# Reading a minibinder's interface with ribosomal protein uL23

The surface this binder covers on large ribosomal subunit protein uL23, from Katanobacteria, combines an N-terminal loop, a short strand and hydrophobic side chains from two helical segments. The binder is a helical protein of 94 residues.

Target: MNTTREVILKPMMTEKTAKVTDKGVYAFSVATWANAQQIKEAVFALFGVKAINVHTIMTKGEIKRSPKSRQLFKKPNSKKAYVTIEKGKKIDIFESLKG

Starting binder: DEIDFPPETFRFYLKIARLNLRRLQELAGRKDPDADEIRQKAKQVAYVLRNLRGLFERSRLRSRGERRLYERLRAAYERIVREFEAVLERVRRQ

Folding the sequences together gives this model.
Amino acid sequence: MNTTREVILKPMMTEKTAKVTDKGVYAFSVATWANAQQIKEAVFALFGVKAINVHTIMTKGEIKRSPKSRQLFKKPNSKKAYVTIEKGKKIDIFESLKG
Amino acid sequence: DEIDFPPETFRFYLKIARLNLRRLQELAGRKDPDADEIRQKAKQVAYVLRNLRGLFERSRLRSRGERRLYERLRAAYERIVREFEAVLERVRRQ
Repeated sequence: MNTTREVILKPMMTEKTAKVTDKGVYAFSVATWANAQQIKEAVFALFGVKAINVHTIMTKGEIKRSPKSRQLFKKPNSKKAYVTIEKGKKIDIFESLKG
Repeated sequence: DEIDFPPETFRFYLKIARLNLRRLQELAGRKDPDADEIRQKAKQVAYVLRNLRGLFERSRLRSRGERRLYERLRAAYERIVREFEAVLERVRRQ
């Protein structure tokens, strides 16, 4: 069930994540159900580079009030992955993915 | 299964698919093609296209207000699929 679904959803390009790319670390938004092994496999399948480490962080969705209805609702959770690739390699097309 | 993926995820996969397909076409068009490079790049294109198919199957982009965007994204995907199939057929005949 989980082997053919999209794991990596988009690159994360912030000032914070840009600082780590010179250390071989790339940040992505990933599916909340994805584990580290699935993310490693997706990186290799998408970019042709081997990930040596993956660190994931779950971000809780915010609870917000609708100004129209006074109802509370919760935004979906999201997951980030910081992927370290093998030394001496780069994801060259990562810059092209910005535009 | 009704998760509404943002259009940027579709554009992300379409961009990767196009870049990898262009590279595959270049590798296949060389005077001395390397079968291993072609096979690896073809696997990458296939993987991206499979993810795109899944996105379209689960997407709610056809909802009111987004149908035109869905049709544009779908058309771009289908063009890439046709070009991918064409380059694979050319490689098989060699």

Every structure and binding outcome here comes from computation, and none from measurement. Each mutant is compared with the parent, meaning the best design so far.

## The first helix and the target's strand

Does F12N+Y13F leave binding intact? No, it is predicted to impair it severely. In the parent, binder F12 lies against target I8, L9, K10, P11 and L97, while binder Y13 touches target E6, I8 and L46 and hydrogen-bonds to the I8 backbone. The mutant has no reliable docked position, plausibly because a small polar amide cannot replace a ring and position 13 loses its hydroxyl.

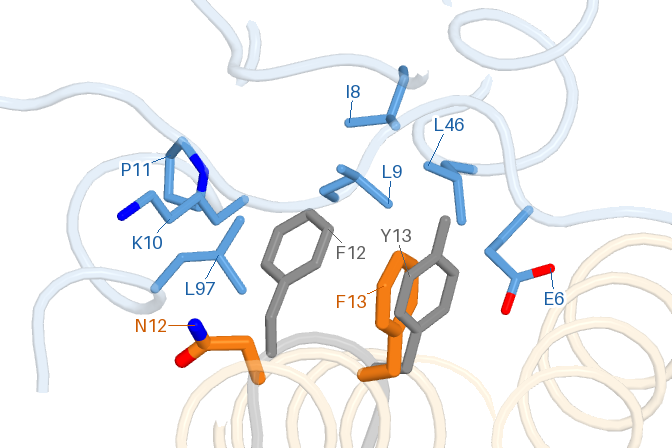
F12N+Y13F laid onto the parent's pose near target I8, L9 and L46, with old side chains gray, new ones orange and target residues blue. Throughout, dashed lines are the polar contacts of just the one model drawn; a bond that most other predictions lack is treated as absent in the text.

How does F12L+L55Y compare with the parent? Its predicted affinity falls far short. Leucine keeps binder position 12 hydrophobic but lacks the broad aromatic face, and tyrosine adds bulk where binder L55 meets target E6. The model cannot place the mutant with confidence, and either change could be responsible.

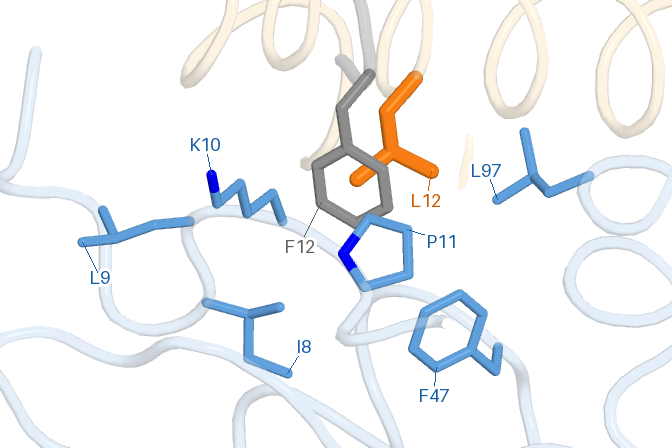
F12L beside target I8, L9, P11 and L97.

Would the binder bind better or worse after Y13I+Q44V? Much worse, by prediction. Isoleucine lacks the reach and hydrogen-bonding group of binder Y13, while valine removes the amide of binder Q44, which grazes target F44 through G48. No dependable complex emerges, so the new contacts are unknown.

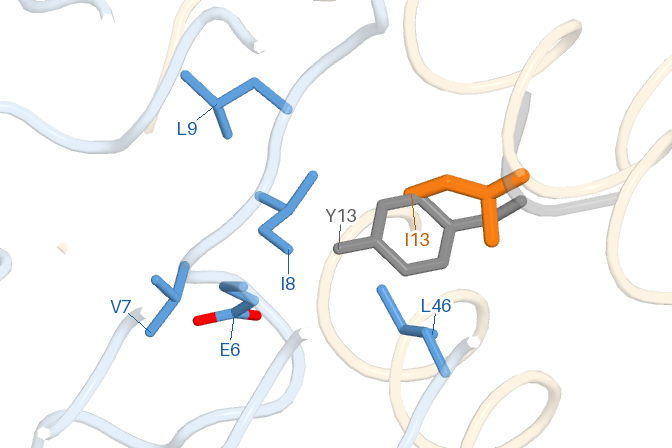
Y13I beside target E6, I8 and L46.

Is T9F+Q44F a gain, a loss or a wash? A large predicted loss. Binder T9 rests on target L9 and hydrogen-bonds to its backbone, and phenylalanine offers no polar group there or at binder position 44. With the docking uncertain, crowding and lost hydrogen bonding are only possible explanations.

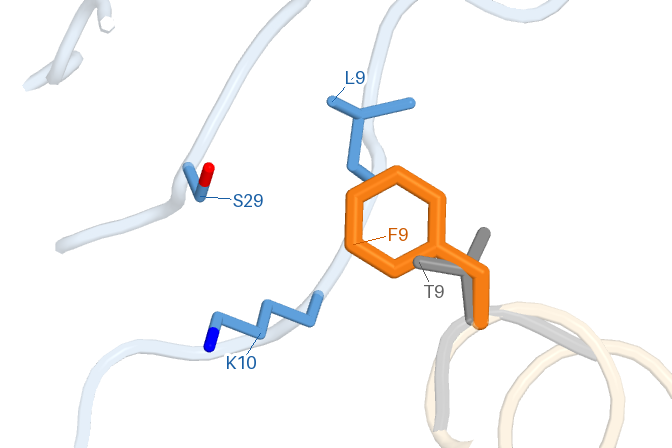
T9F laid onto the parent's pose near target L9, K10 and S29.

## Around target L46 and the charged residues

Does Q44Y+Y47F bind less or more avidly than the parent? Far less avidly, the model says. Binder Y47 lies on target A45 and L46, and phenylalanine keeps its ring, while tyrosine enlarges binder position 44. The mutant finds no convincing pose. The earlier replacements of binder Q44 share that fate, though each has a companion substitution.

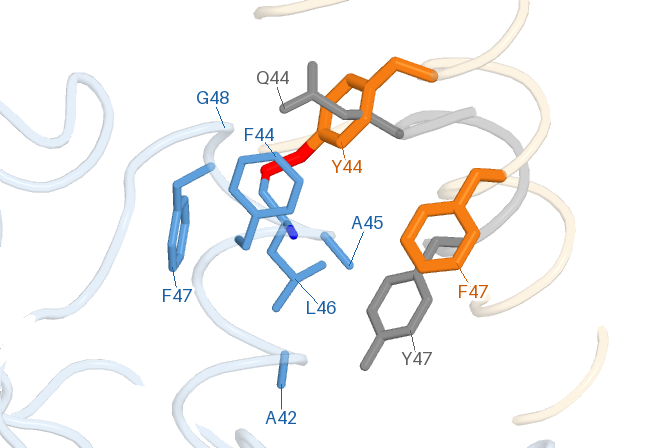
Q44Y+Y47F beside target A45, L46, F47 and G48.

What does Y13R+L55R do to affinity? It lowers it, in the prediction. Both arginines form salt bridges with target E6, binder N51 gains a hydrogen bond to it, and binder R13 also hydrogen-bonds to the target's I8 backbone. But the tyrosine's packing disappears, as does that of binder T9 on target L9 and binder F12 on target I8. Charge pairing apparently fails to repay the lost nonpolar contact.

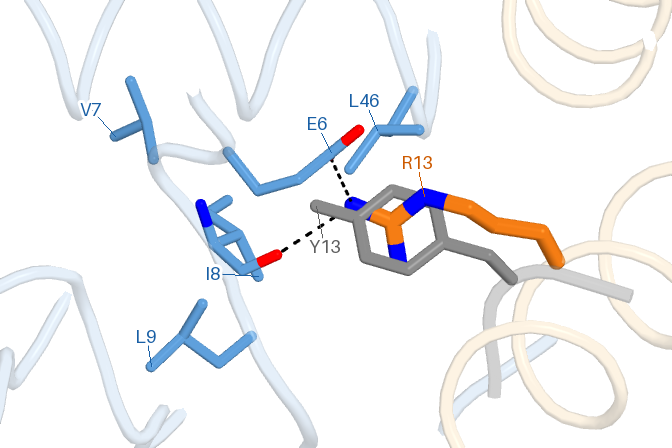
Y13R beside target E6, I8 and L46.

Does binding survive V48W+R50L? No, it is expected to suffer badly. Binder V48 only brushes target L46, and binder R50 only brushes target T4. Tryptophan may be too large, or the arginine may matter more than its light contact suggests. Without a trustworthy pose, we cannot tell.

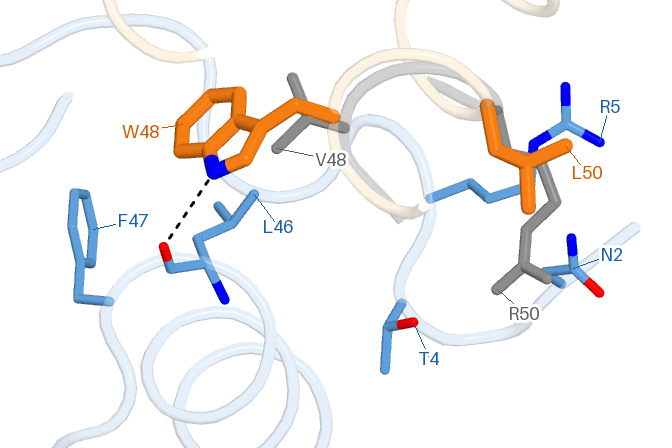
V48W+R50L near target T4, R5, L46 and F47.

Where does E8Y+V48Y stand against the parent? Far below it in predicted affinity. Binder position 8 trades a salt bridge with target K10 for packing on that lysine. Binder Y48 now presses on target L46 and hydrogen-bonds to its backbone. These reasonable-looking contacts do not explain so large a drop.

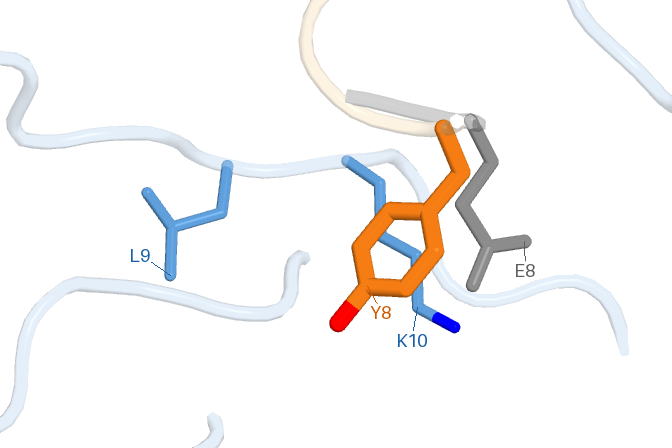
E8Y beside target L9 and K10.

Is binding stronger or weaker after F12L+R58A? Much weaker, as modelled. Alanine cannot reproduce binder R58's salt bridge with target E6 or its packing on target R5, though it removes a positive charge near R5. Leucine again replaces the ring at binder position 12, and again the docking is unresolved.

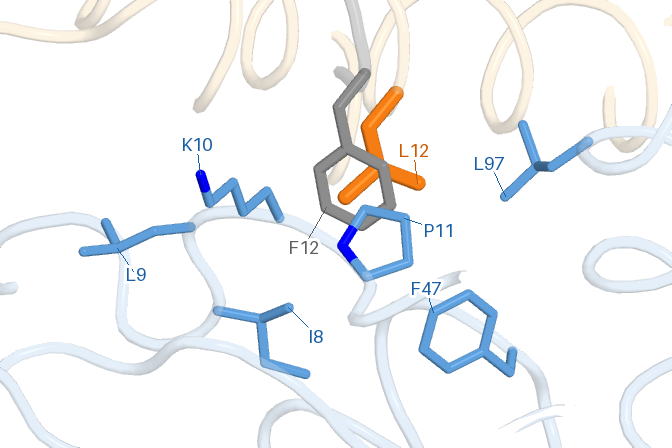
F12L among target I8, L9, P11, F47 and L97.

Does I16W+N51D count as a gain, a loss or a wash? A heavy computed loss. Binder I16 sits among target L46, F47 and L97, where tryptophan may not fit. Aspartate puts a negative charge where binder N51 touches target E6. Both are credible liabilities, but no firm pose is available to check them.

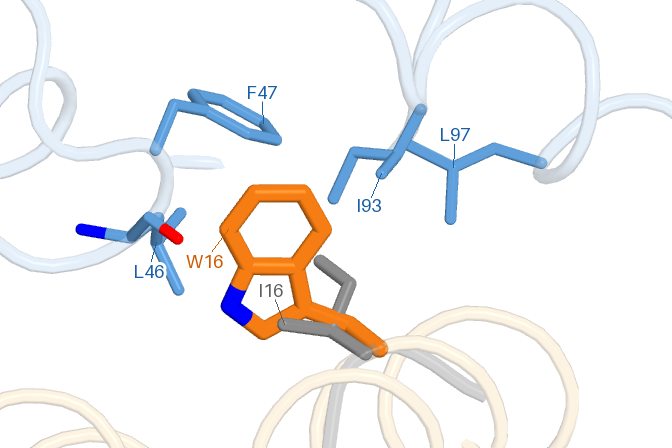
I16W laid onto the parent's pose among target L46, F47, I93 and L97.

Does E8N+D36R bind less or more avidly? Far more avidly, by prediction. Binder position 8 gives up its salt bridge with target K10, and neither N8 nor R36 keeps a steady contact with the target. The contacts do not explain the gain. The pair makes the binder more positive, which might matter, but neither substitution is tested alone. Both carry forward in the new parent.

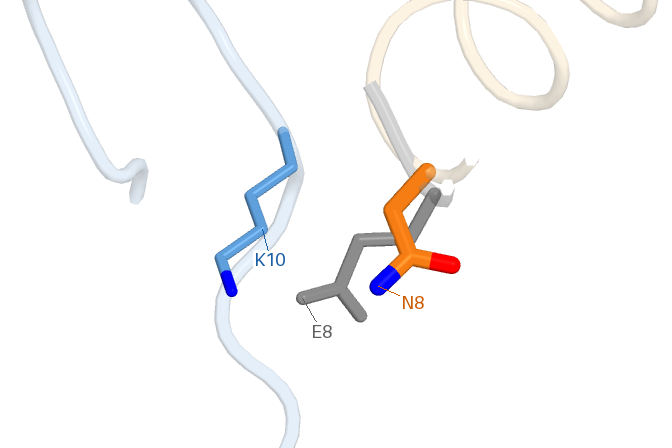
E8N beside target K10.

## The second helix and the target's N-terminal loop

What does V48I+R58N do to affinity? It brings a predicted decline. Isoleucine at binder position 48 skims target L46 just as valine does, while binder N58 loses the arginine's hold on target R5 and E6, probably being too short and uncharged. Binder I16 also leaves target F47, and binder N20 loses a hydrogen bond that this parent makes to the target's L46 backbone.

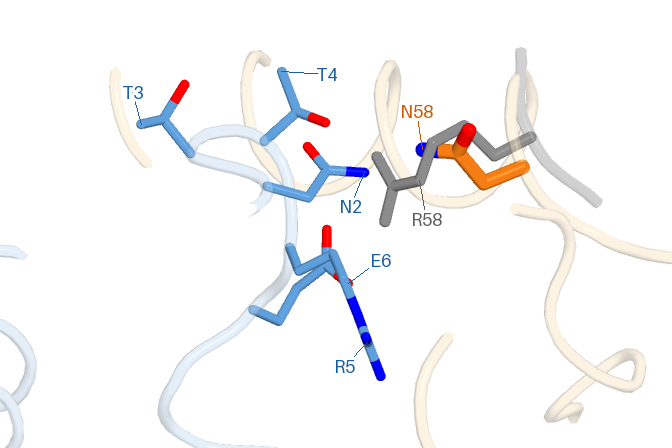
R58N near target T4, R5 and E6.

Does I3F+Y47F leave binding intact? No, the model has it weakening. Binder I3, in a loop, touches target T3, and the phenylalanine does not. The binder's new F47 still lies on target A45 and L46, so the ring suffices for that packing. The cost could come from the loop contact or the missing hydroxyl.

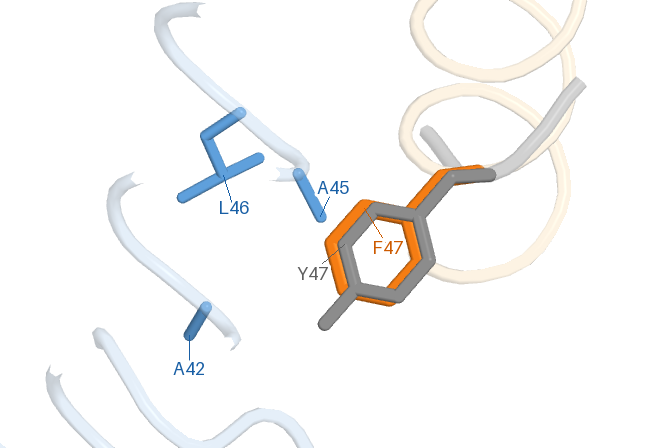
Y47F beside target A42, A45 and L46.

How does F12L+Y13M measure up to the parent? It falls far short in predicted affinity. In this parent, binder F12 spans target I8 through P11 and reaches F28 and F47, while binder Y13 still meets target E6, L46 and the I8 backbone. With both rings gone there is no assured pose, suggesting that hydrophobicity alone is insufficient.

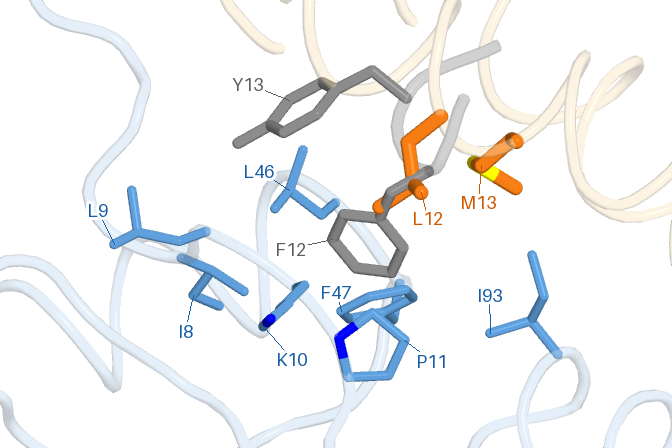
F12L+Y13M near target I8, L9, P11, L46 and F47.

Would the binder hold the target more or less tightly after Y47G+R58N? Much less tightly, the prediction says. Binder G47 has no side chain to cover target A45 and L46, binder N58 again makes no lasting contact, and the hydrogen bond from binder N20 goes. The drop exceeds that of V48I+R58N, which suggests a cost from losing the ring or from glycine loosening the helix.

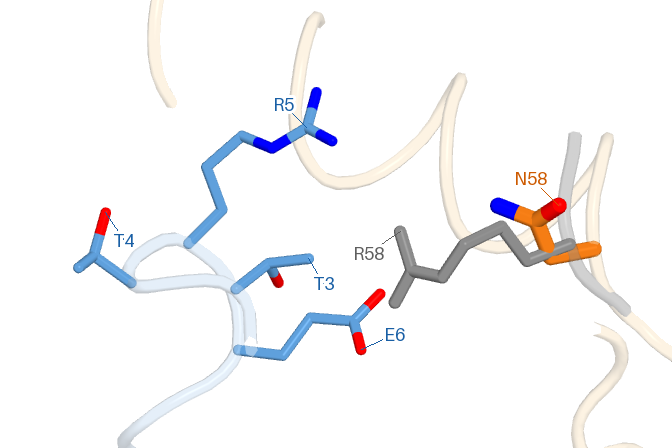
R58N near target T3, T4, R5 and E6.

Is N8I+R58E a gain, a loss or a wash? A large loss, as computed. The binder's new isoleucine leans on target K10, but binder E58 abandons target R5 and E6 and merely grazes T4. Repulsion from E6 is a reasonable inference, although the neutral replacements at 58 also accompany losses.

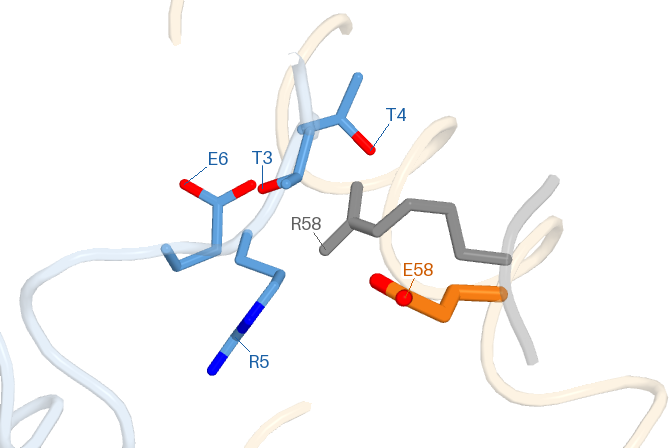
R58E near target T4, R5 and E6.

## The hydrophobic patch and its borders

Does P6S+K15M bind less or more avidly? Far less avidly, in the model. Binder M15 keeps the lysine's contact with target I93 and adds L97, but binder I16 comes off target L46. Binder position 6 has no steady contact either way. Losing proline may loosen its loop, yet the contacts account poorly for the size of the drop.

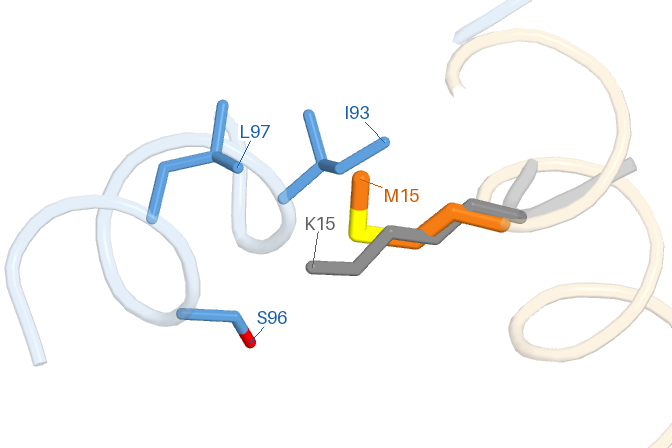
K15M beside target I93, S96 and L97.

What does F12L+Y13F do to affinity? It lowers it sharply, by prediction. These conservative changes remove the ring that binder F12 spreads across the target's strand and the hydroxyl of binder Y13. As with every earlier replacement of F12, the model settles on no clear binding mode.

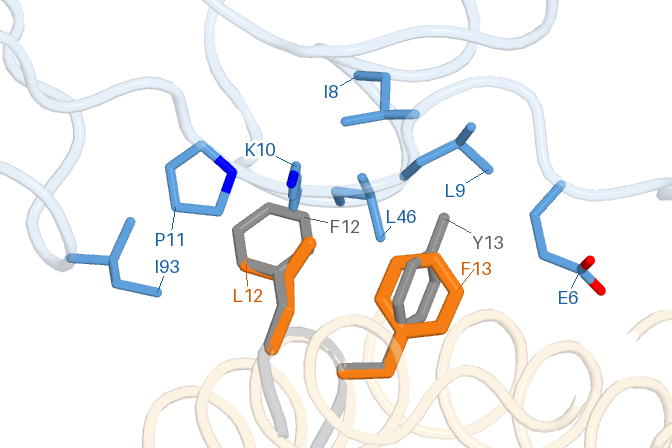
F12L+Y13F laid onto the parent's pose near target E6, I8, L9, P11 and L46.

Does N51V+V81A leave binding intact? Yes, and it is predicted to improve it. Binder V51 keeps the contact with target E6 and adds T4, while binder position 81, in the third helix, stays off the interface. Binder R50 gains packing on target N2 and T3 and a backbone-to-backbone hydrogen bond with T4, although binder N20 loses its hydrogen bond and binder R58 stops packing on target R5. Valine may help the target's loop settle against the helix, but the credit belongs to the pair, and both are kept.

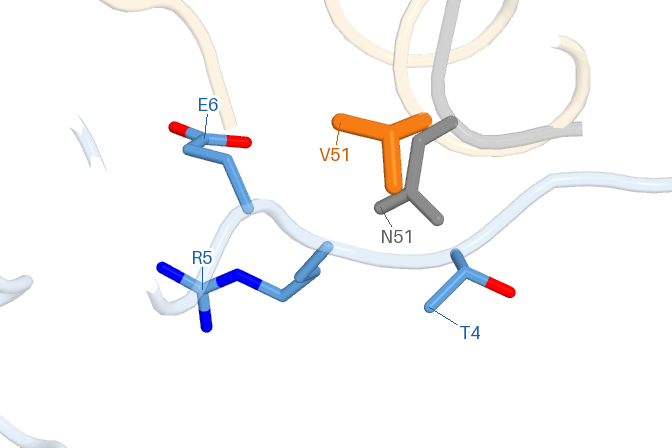
N51V beside target T4, R5 and E6.

## What the target asks of a binder

The best design is E8N+D36R+N51V+V81A, with a confidently modelled interface and predicted binding far better than that of the starting binder.

Final binder: DEIDFPPNTFRFYLKIARLNLRRLQELAGRKDPDAREIRQKAKQVAYVLRVLRGLFERSRLRSRGERRLYERLRAAYERIAREFEAVLERVRRQ

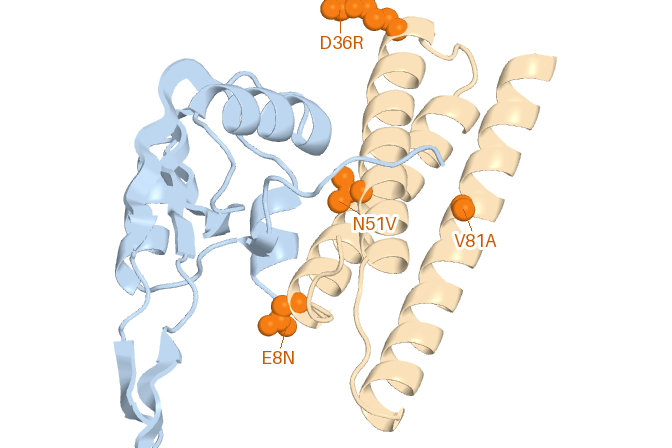
The final complex, with the target pale blue, the binder pale orange and side chains that differ from the start as orange spheres.

Because substitutions always come in pairs, the preferences at individual positions are inferences. On the binder's first helix, the predictions favor aromatic F12 across the target's strand, with T9 and Y13 hydrogen-bonding to the backbone of target L9 and I8. They favor moderately sized aliphatic residues, binder I16 and L19, on the patch formed by target L46, F47, I93 and L97, with binder K15 at its edge by target S96.

On the second helix, they favor Y47 over target A45 and L46, and Q44, which in the final model hydrogen-bonds to the target's F47 backbone. Binder R50, V51, R53 and L55 line the target's N-terminal loop, and long, positive R58 pairs with target E6 despite the nearby R5.

The predictions weigh against removing the rings at binder positions 12, 13 and 47, adding bulky aromatics at 8, 9, 16, 44, 48 or 55, and placing acids near target E6. They also give no reason to trade established packing for extra salt bridges.